The target was the CYTH domain-containing protein from Candidatus Yanofskybacteria.

Target sequence: MKNIEFKVSLGDKIVSPGKLKNLGAVYEGRLTQRDIYFNCKKGRIKLRFLNGKKAELIFYKRADNKKSRVSNYQILEMGLAYARPILSILNQSLGKRATVEKSRELWVYKHTRIHLDRVKKLGNYLELETAIGGISWKNGMAEHLKVKSGLGLNIFKSVSESYEDLIKFLNN

Starting minibinder sequence: ELRFRIDENEDAREFRETFEDFFRGIRKLNSSDSDDDSDVFSDETKDFLIDALEKKPEEKRRDDDRRR

A model of the two together, with the target as the first chain:
């Protein structure tokens, strides 16, 4: 299944709940993510802790993008008791590359997930993910563009880098 | 997106199969984009991961006498 994905930097600004509600998006909750990235020759691998209660070992490849990108993910879910020895083994075998901590607020408009992220040390971001597995590419792109316009995202700088990349640049 | 889960009640055979499927999925994704052959995890690392996870569930179950 593929998604149309897009990210902008909000700096210290926010997108108000009013704009989201006027678009017709529905609030779905908030979560905390702490992602530990490991060195990896091909693709990317991270261990993600969710709300301090469970973890995911995630492998993925990122296509170079033009406007929006498609991502493929492989995920192994587990409880914290399993994640601790995995963290230790991966740190020793692969080596830790970066850590990204964020608070994520989720809103949904039709097939589009709207992520409002507050990323420690980096500031605020907005990400869009429009799922196109159940609709045509043309309709998915039209929905994607409607959300971009409805939230006024054209005034913000588009970001092609991952949070991992941005954290590494910051620490340089 | 492919998603696998290690469950606390999973027996050792299912757990090993799940982990091996995850490793296989990673290899498949990598080989589709490149000359291939580069594995993210060495065989030694895979063995350590599997061994650590198998001990964890059994260690908790061994004190079966019950907690109080």
């Amino acid at each position: 299944m593929k998604n149309i994905e897009f990210k902008v930097s909000l700096g210290d600004k926010i997108v108000s709940p009013g704009k989201l509600k006027n678009l017709g998006a529905v609030y779905e909750g908030r979560l905390t993510q702490r992602d530990i990235y490991f060195n990896c020759k091909k693709g990317r691998i991270k261990l993600r802790f969710l709300n301090g209660k469970k973890a995911e070992l995630i492998f993925y490849k990122r296509a170079d993008n033009k406007k929006s990108r498609v991502s493929n993910y492989q995920i192994l879910e587990m409880g914290l008791a399993y994640a601790r020895p995995i963290l230790s083994i991966l740190n020793q075998s692969l080596g830790k590359r970066a850590t990204v901590e964020k608070s994520r607020e989720l809103w949904v408009y039709k097939h589009t997930r709207i992520h409002l992220d507050r990323v420690k040390k980096l500031g605020n971001y907005l990400e869009l993910e429009t799922a196109i597995g159940g609709i045509s590419w043309k309709n998915g792109m039209a929905e994607h563009l409607k959300v971009k316009s409805g939230l006024g995202l054209n005034i913000f700088k588009s970001v092609s880098e991952s949070y991992e990349d941005l954290i590494k640049f910051l620490n340089n | 997106e492919l998603r696998f889960r290690i469950d606390e009640n999973e027996d050792a055979r299912e757990f090993r199969e799940t982990f091996e499927d995850f490793f296989r999925g990673i290899r498949k994704l990598n080989s589709s984009d490149s000359d291939d052959d580069s594995d993210v995890f060495s065989d030694e690392t895979k063995d350590f991961l599997i061994d650590a996870l198998e001990k964890k569930p059994e260690e908790k179950r061994r004190d079966d006498d019950r907690r109080r």

All structures and outcomes were predicted by computation, and nothing was measured in a laboratory.

## Variant 1

With Arg3Leu, Phe22Glu and Leu53Val in the binder, the modelled interface deteriorated relative to the starting design, which served as the reference. Originally, strand residue Arg3 formed salt bridges with target Glu56 and Glu77, Phe22 in helix 1 lay against target Leu57 and Gln74 to Leu76, and Leu53 in helix 2 met target Tyr82 and Ile86. The variant could not be placed reliably, but a carboxylate in the largely nonpolar site of Phe22 was a plausible liability.

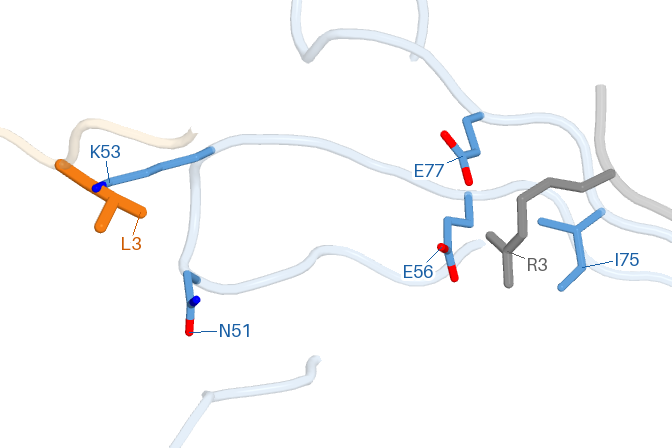
Arg3Leu overlaid on the reference pose near target Glu56, Ile75 and Glu77, with the old side chain gray, the new one orange and target residues blue. Only one of the repeated predictions is pictured each time, with dashes for its possible hydrogen bonds; the discussion ignores those that don't recur across predictions.

## Variant 2

The combination of Arg5Thr, Leu29Tyr and Asp33Met was computed to be unfavorable. It removed the charges behind two salt bridges, from strand residue Arg5 to target Glu77 and from loop residue Asp33 to target Lys61, and enlarged a helix 1 side chain resting on target Phe59. No dependable pose emerged to distinguish these possible causes.

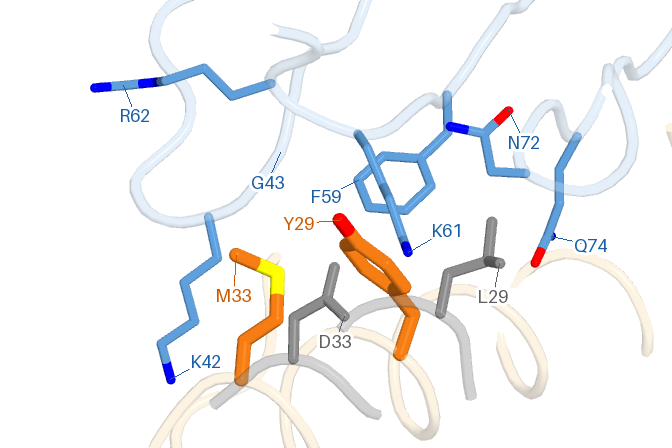
Leu29Tyr and Asp33Met with target Lys42, Phe59, Lys61 and Gln74.

## Variant 3

A binder carrying Phe22Tyr, Ser34Gly and Leu53Ala was predicted to bind more weakly. Its placement was uncertain. Glycine could not supply the side-chain hydrogen bond from loop residue Ser34 to target Lys42, alanine offered less surface to target Tyr82 and Ile86, and the tyrosine hydroxyl may have been poorly accommodated near target Leu57 and Leu76.

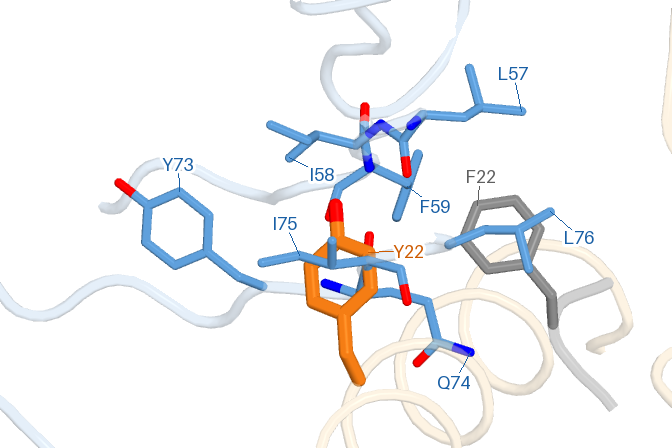
Phe22Tyr superimposed on the reference pose beside target Leu57, Gln74 and Leu76.

## Variant 4

Pairing Leu29Tyr with Leu53Ala caused the modelled interface to deteriorate, again leaving no trustworthy pose. The two leucines had covered target Phe59 and target Tyr82 and Ile86, respectively. Crowding at the first site or a gap at the second could have been responsible, but neither substitution was tested alone.

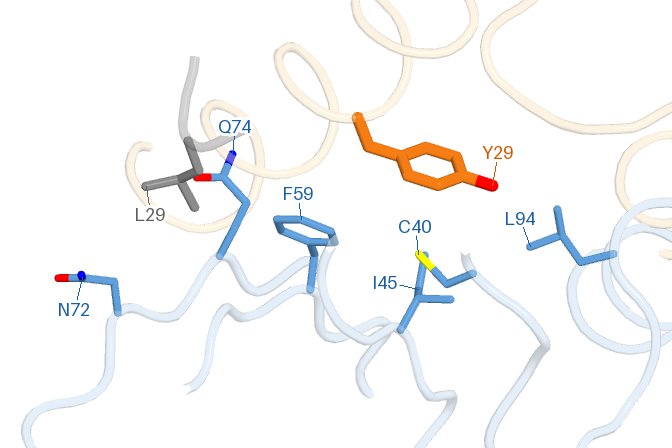
Leu29Tyr laid over the reference pose near target Phe59, Asn72 and Gln74.

## Variant 5

Arg5Phe, Phe41Trp and Lys56Leu together were computed to be unfavorable, and the binding geometry was unresolved. Phenylalanine could not replace the Arg5 salt bridge to target Glu77, and tryptophan may have been too large where loop residue Phe41 had fitted against target Ile45 and Leu90. Lys56, in another loop, had only grazed target Tyr82.

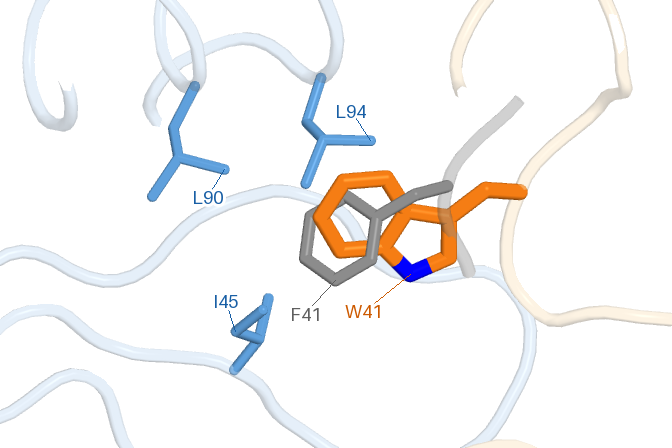
Phe41Trp with target Ile45, Leu90 and Leu94.

## Variant 6

With the strand substitutions Leu2Ala and Ile6Leu, the modelled interface improved. Ala2 retained the backbone hydrogen bonds to target Tyr73 and Ile75, which evidently needed no large side chain. Leu6 kept the backbone pairing with target Glu77 and the packing against target Leu76 and Tyr82, and also reached target Met78, perhaps because leucine branches farther from the backbone. Binder Ile26 and Leu29 gained contact with target Gln74. Both substitutions were carried forward in the new reference.

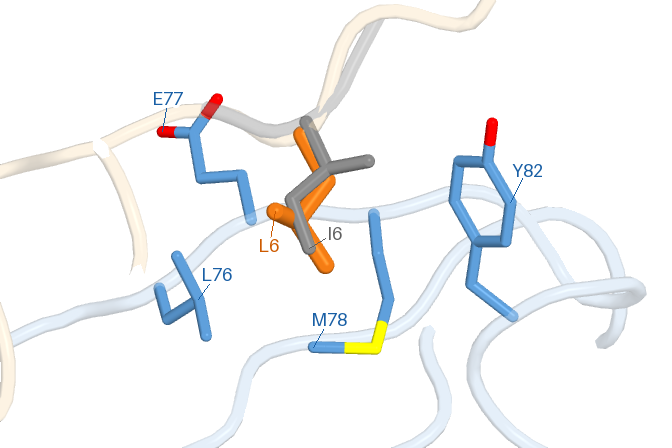
Ile6Leu beside target Leu76, Glu77, Met78 and Tyr82.

## Variant 7

Gly25Ala and Leu29Thr, both in helix 1, left predicted binding essentially unchanged. Ala25 rested on target Gln74, which glycine had scarcely reached. Leu29 had contacted target Phe59, Asn72 and Gln74, whereas Thr29 contacted target Phe59 and Lys61 and hydrogen-bonded to Gln74. Target Lys42 exchanged a hydrogen bond with binder Ser34 for a salt bridge with binder Asp33. Gains and losses apparently balanced, and neither substitution was kept.

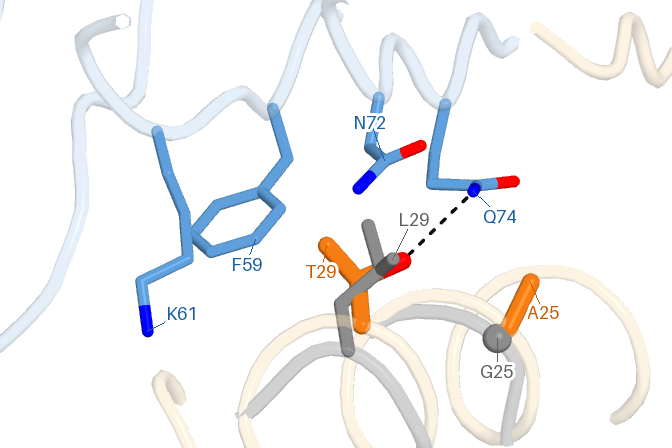
Leu29Thr and Gly25Ala with target Phe59, Lys61, Asn72 and Gln74.

## Variant 8

After Phe22Met, Ile26Glu and Leu29Glu were introduced, the binder was predicted to bind far more weakly. The original residues formed a hydrophobic face of helix 1 over a target patch that included Leu57, Phe59, Gln74 and Leu76. No reliable pose was obtained, but stripping water from two carboxylates against this surface would probably have been costly.

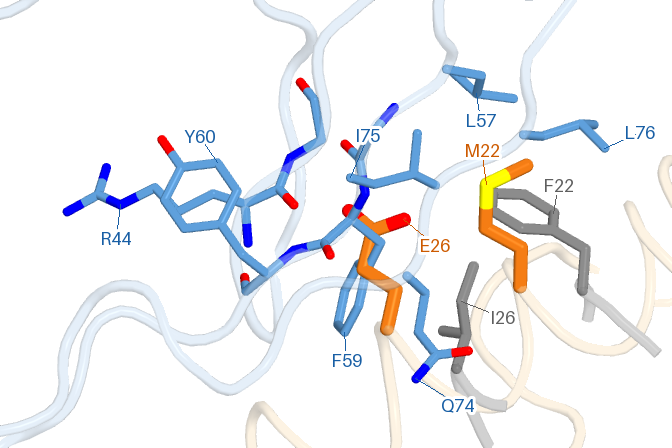
Phe22Met and Ile26Glu overlaid on the reference pose near target Leu57, Phe59, Gln74 and Leu76.

## Variant 9

Asp11Thr, Ile26Val and Phe48Ala were jointly computed to be favorable. The smaller Val26 still met target Phe59 and Gln74, Ala48 in helix 2 still met target Ile89, and loop position 11 had no persistent contact before or after. Binder Asn30 now used a backbone hydrogen bond to engage target Lys61, while binder Glu1 and Leu6 lost packing with target Tyr73 and Tyr82, respectively. These contacts did not explain the gain. All three substitutions entered the reference.

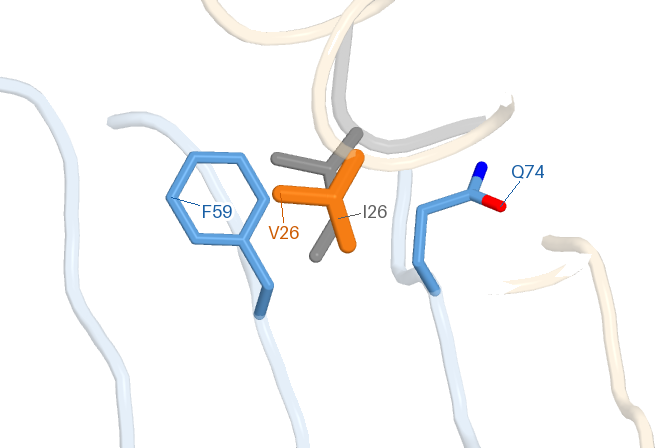
Ile26Val with target Phe59 and Gln74.

## Variant 10

The modelled interface was about as good with Ala2Val, Asp39Glu and Leu53Val as without them. Val2 preserved the strand pairing and added contact with target Gln74, while loop position 39 remained unengaged. Val53 lost target Pro85 but held target Tyr82 and Ile86, and binder Leu49 gained target Leu90. Valine thus seemed tolerable at position 53 in this setting, and the reference was retained.

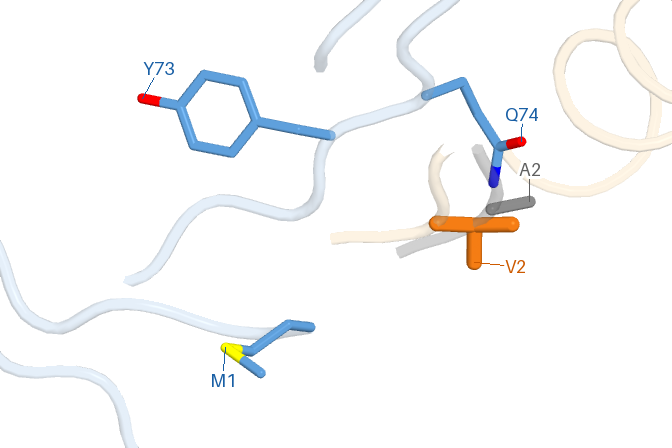
Ala2Val near target Met1, Tyr73 and Gln74.

## Variant 11

With Asp39Leu and Leu49Trp, the modelled interface deteriorated sharply. Leu49 in helix 2 had lain against target Ile86 and Ile89, whereas Trp49 met target Ile89 and Leu90. Binder Ala48 lost target Ile89 and binder Asn30 lost its hydrogen bond to target Lys61, although binder Leu6 regained target Tyr82. The bulky indole may have disturbed the fit between the helices. Position 39 still lacked a stable contact, but an effect of removing its charge could not be excluded.

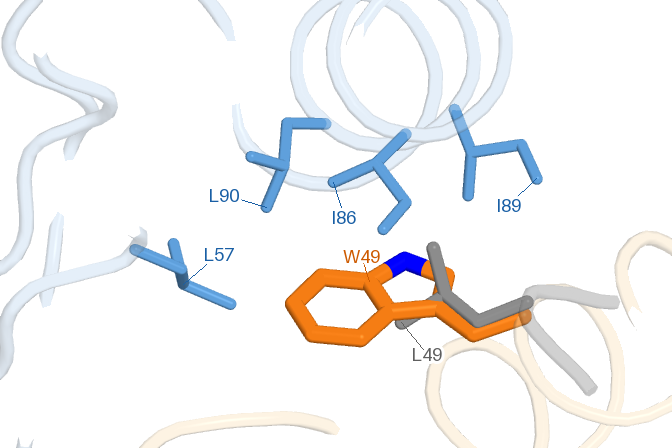
Leu49Trp among target Leu57, Ile86, Ile89 and Leu90.

## Variant 12

Glu1Val, Arg5Leu and Asp39Arg gave a binder predicted to bind more weakly. Its N-terminal residue shifted from target Ile75 to Tyr73, and Arg39 found no lasting partner. Leu5 touched target Glu77 but could not form the earlier salt bridge, and the hydrogen bond from binder Asn30 to target Lys61 disappeared. Loss of the charge pair was a plausible cause, consistent with variants 2 and 5, though it was not isolated.

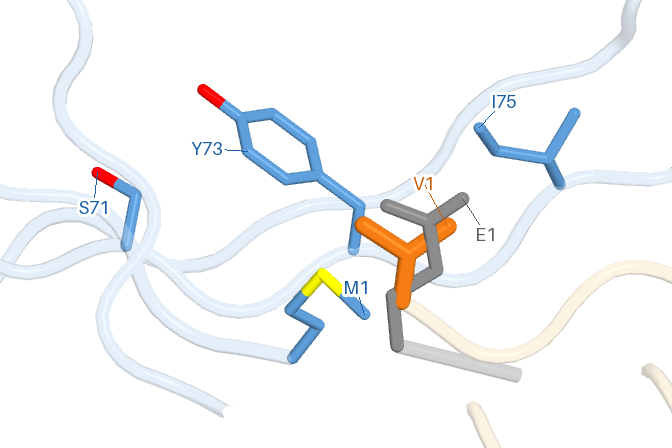
Glu1Val beside target Met1, Ser71, Tyr73 and Ile75.

## Variant 13

The set Glu1Ser, Phe4Trp and Asp33Leu was computed to be roughly neutral. Where Glu1 had touched target Ile75, Ser1 hydrogen-bonded to the backbones of target Met1 and Tyr73. Trp4 kept the strand pairing with target Ile75 and Glu77 and reached target Gln74, and Leu33 met target Lys61, whereas Asp33 had no stable partner in this reference. The added contacts brought no evident benefit, and the substitutions were dropped.

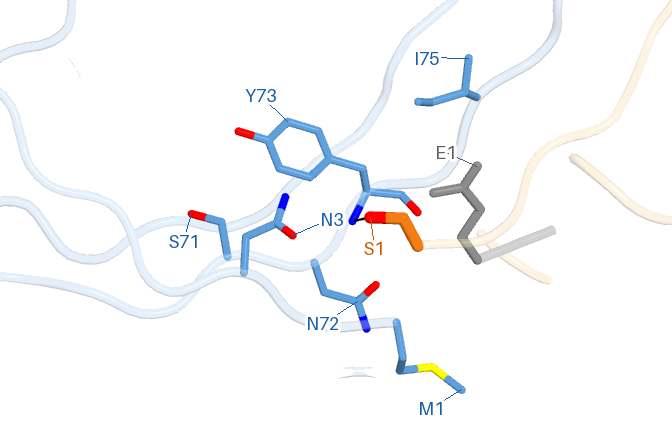
Glu1Ser with target Met1, Tyr73 and Ile75.

## Variant 14

When helix 1 received Phe15Ile, Phe19Leu and Leu29Thr, the binder was predicted to bind more tightly. Ile15 maintained contact with target Tyr82, while Leu19 largely withdrew from target Leu76. Thr29 stayed on target Phe59, gave up target Asn72 and hydrogen-bonded to target Gln74.

Elsewhere, binder Phe4 gained target Leu76, and target Tyr82 gained packing from binder Leu6 and a backbone hydrogen bond from binder Asp7. Contacts of binder Leu6 with target Met78 and binder Glu8 with target Tyr82 were lost. Since Leu29Thr had been part of a neutral pair in variant 7, the smaller residues at 15 and 19 may have helped by letting the strand settle differently. This variant became the reference.

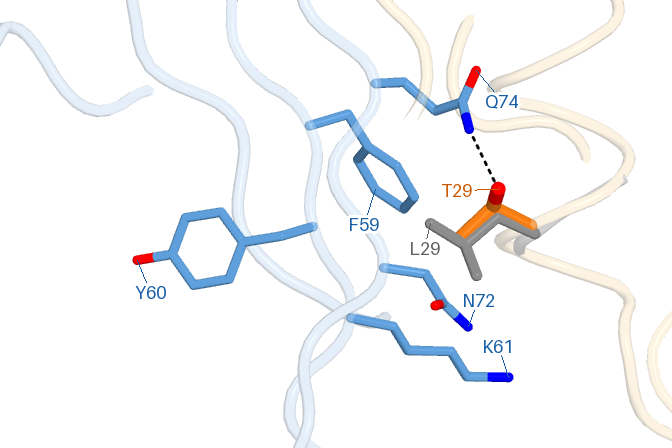
Leu29Thr near target Phe59, Lys61, Asn72 and Gln74.

## Variant 15

Arg5His, Asp7Met and Val26Glu were computed to be strongly unfavorable in combination. His5 replaced the salt bridge to target Glu77 with a hydrogen bond and packing, while loop residue Met7 kept the backbone hydrogen bond to target Tyr82. Glu26 no longer engaged target Phe59 or Gln74. Binder Thr29 lost both of those partners too, and binder Asn30 lost target Phe59. New contacts from binder Leu6 to target Met78 and binder Phe22 to target Gln74 did not compensate. As in variant 8, charge on the hydrophobic face of helix 1 probably contributed.

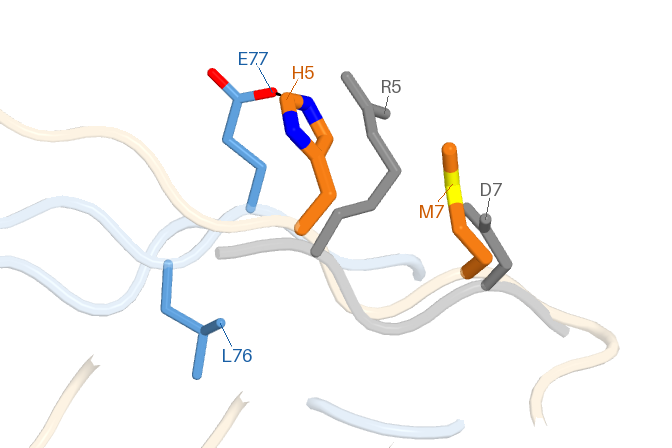
Arg5His and Asp7Met with target Leu76 and Glu77.

## Variant 16

The loop substitutions Ser34Asp and Ser38Val made no appreciable difference to predicted binding. Neither serine had a persistent target contact in the reference, and Asp34 acquired none. Val38 reached target Lys41 and binder Leu6 regained target Met78, but these additions apparently mattered little, and the reference stood.

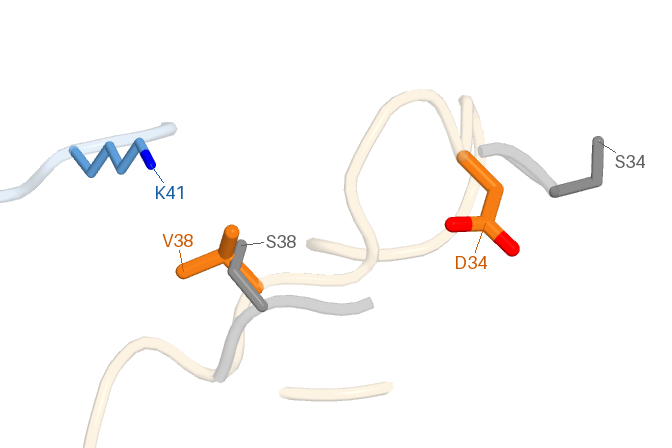
Ser38Val and Ser34Asp with target Lys41.

## Variant 17

With Arg3Lys, Glu8Lys and Arg67Tyr, the modelled interface held about level. Lys3 still lay against target Ile75 but lacked the salt bridges to target Glu56 and Glu77, suggesting that these were dispensable here. In the loops, position 8 continued to brush target Tyr82, position 67 remained unengaged, and binder Pro57 gained contact with target Tyr82. None of the substitutions was adopted.

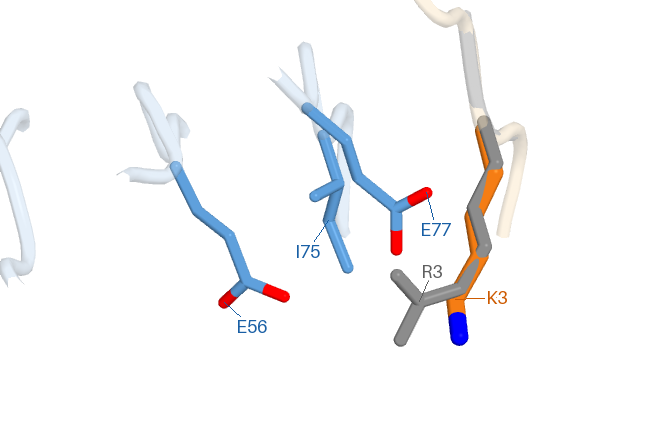
Arg3Lys beside target Glu56, Ile75 and Glu77.

## Final design and target preferences

Variant 14 was the best design overall and was predicted to bind far more tightly than the starting design. It carried Leu2Ala, Ile6Leu, Asp11Thr, Phe15Ile, Phe19Leu, Ile26Val, Leu29Thr and Phe48Ala.

Final sequence: EARFRLDENETAREIRETLEDFFRGVRKTNSSDSDDDSDVFSDETKDALIDALEKKPEEKRRDDDRRR

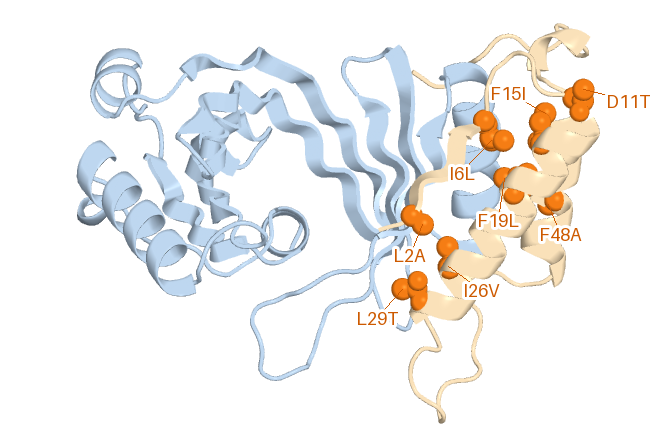
The whole final complex, with the target pale blue, the binder pale orange and side chains that differ from the start as orange spheres.

Because substitutions always came in groups, preferences at single positions remained inferences. The predictions favored a binder strand paired through the backbones of positions 2, 4 and 6 with target Tyr73, Ile75 and Glu77. Alanine sufficed at position 2, and leucine suited position 6 beside target Leu76 and Tyr82. Arginine was preferred at position 5, opposite target Glu77, as every variant replacing it fared worse, whereas position 3 tolerated lysine.

On helix 1, the predictions favored phenylalanine at 22 over target Leu57 and Leu76, a compact hydrophobic residue at 26 on target Phe59, and threonine or leucine at 29, with Asn30 hydrogen-bonded to target Lys61. Binder Phe41 covered target Ile45 and Leu90, while medium aliphatic residues at 49 and 53 suited the target helix bearing Tyr82, Ile86 and Ile89. Binder positions 15, 19 and 48 did not need aromatic rings.

The predictions disfavored variants with glutamate at binder positions 22, 26 or 29, tyrosine at 22 or 29, tryptophan at 41 or 49, or alanine at 53. Overall, they favored intact strand pairing, a positive charge at position 5 and moderately sized, uncharged side chains over the target's hydrophobic surface.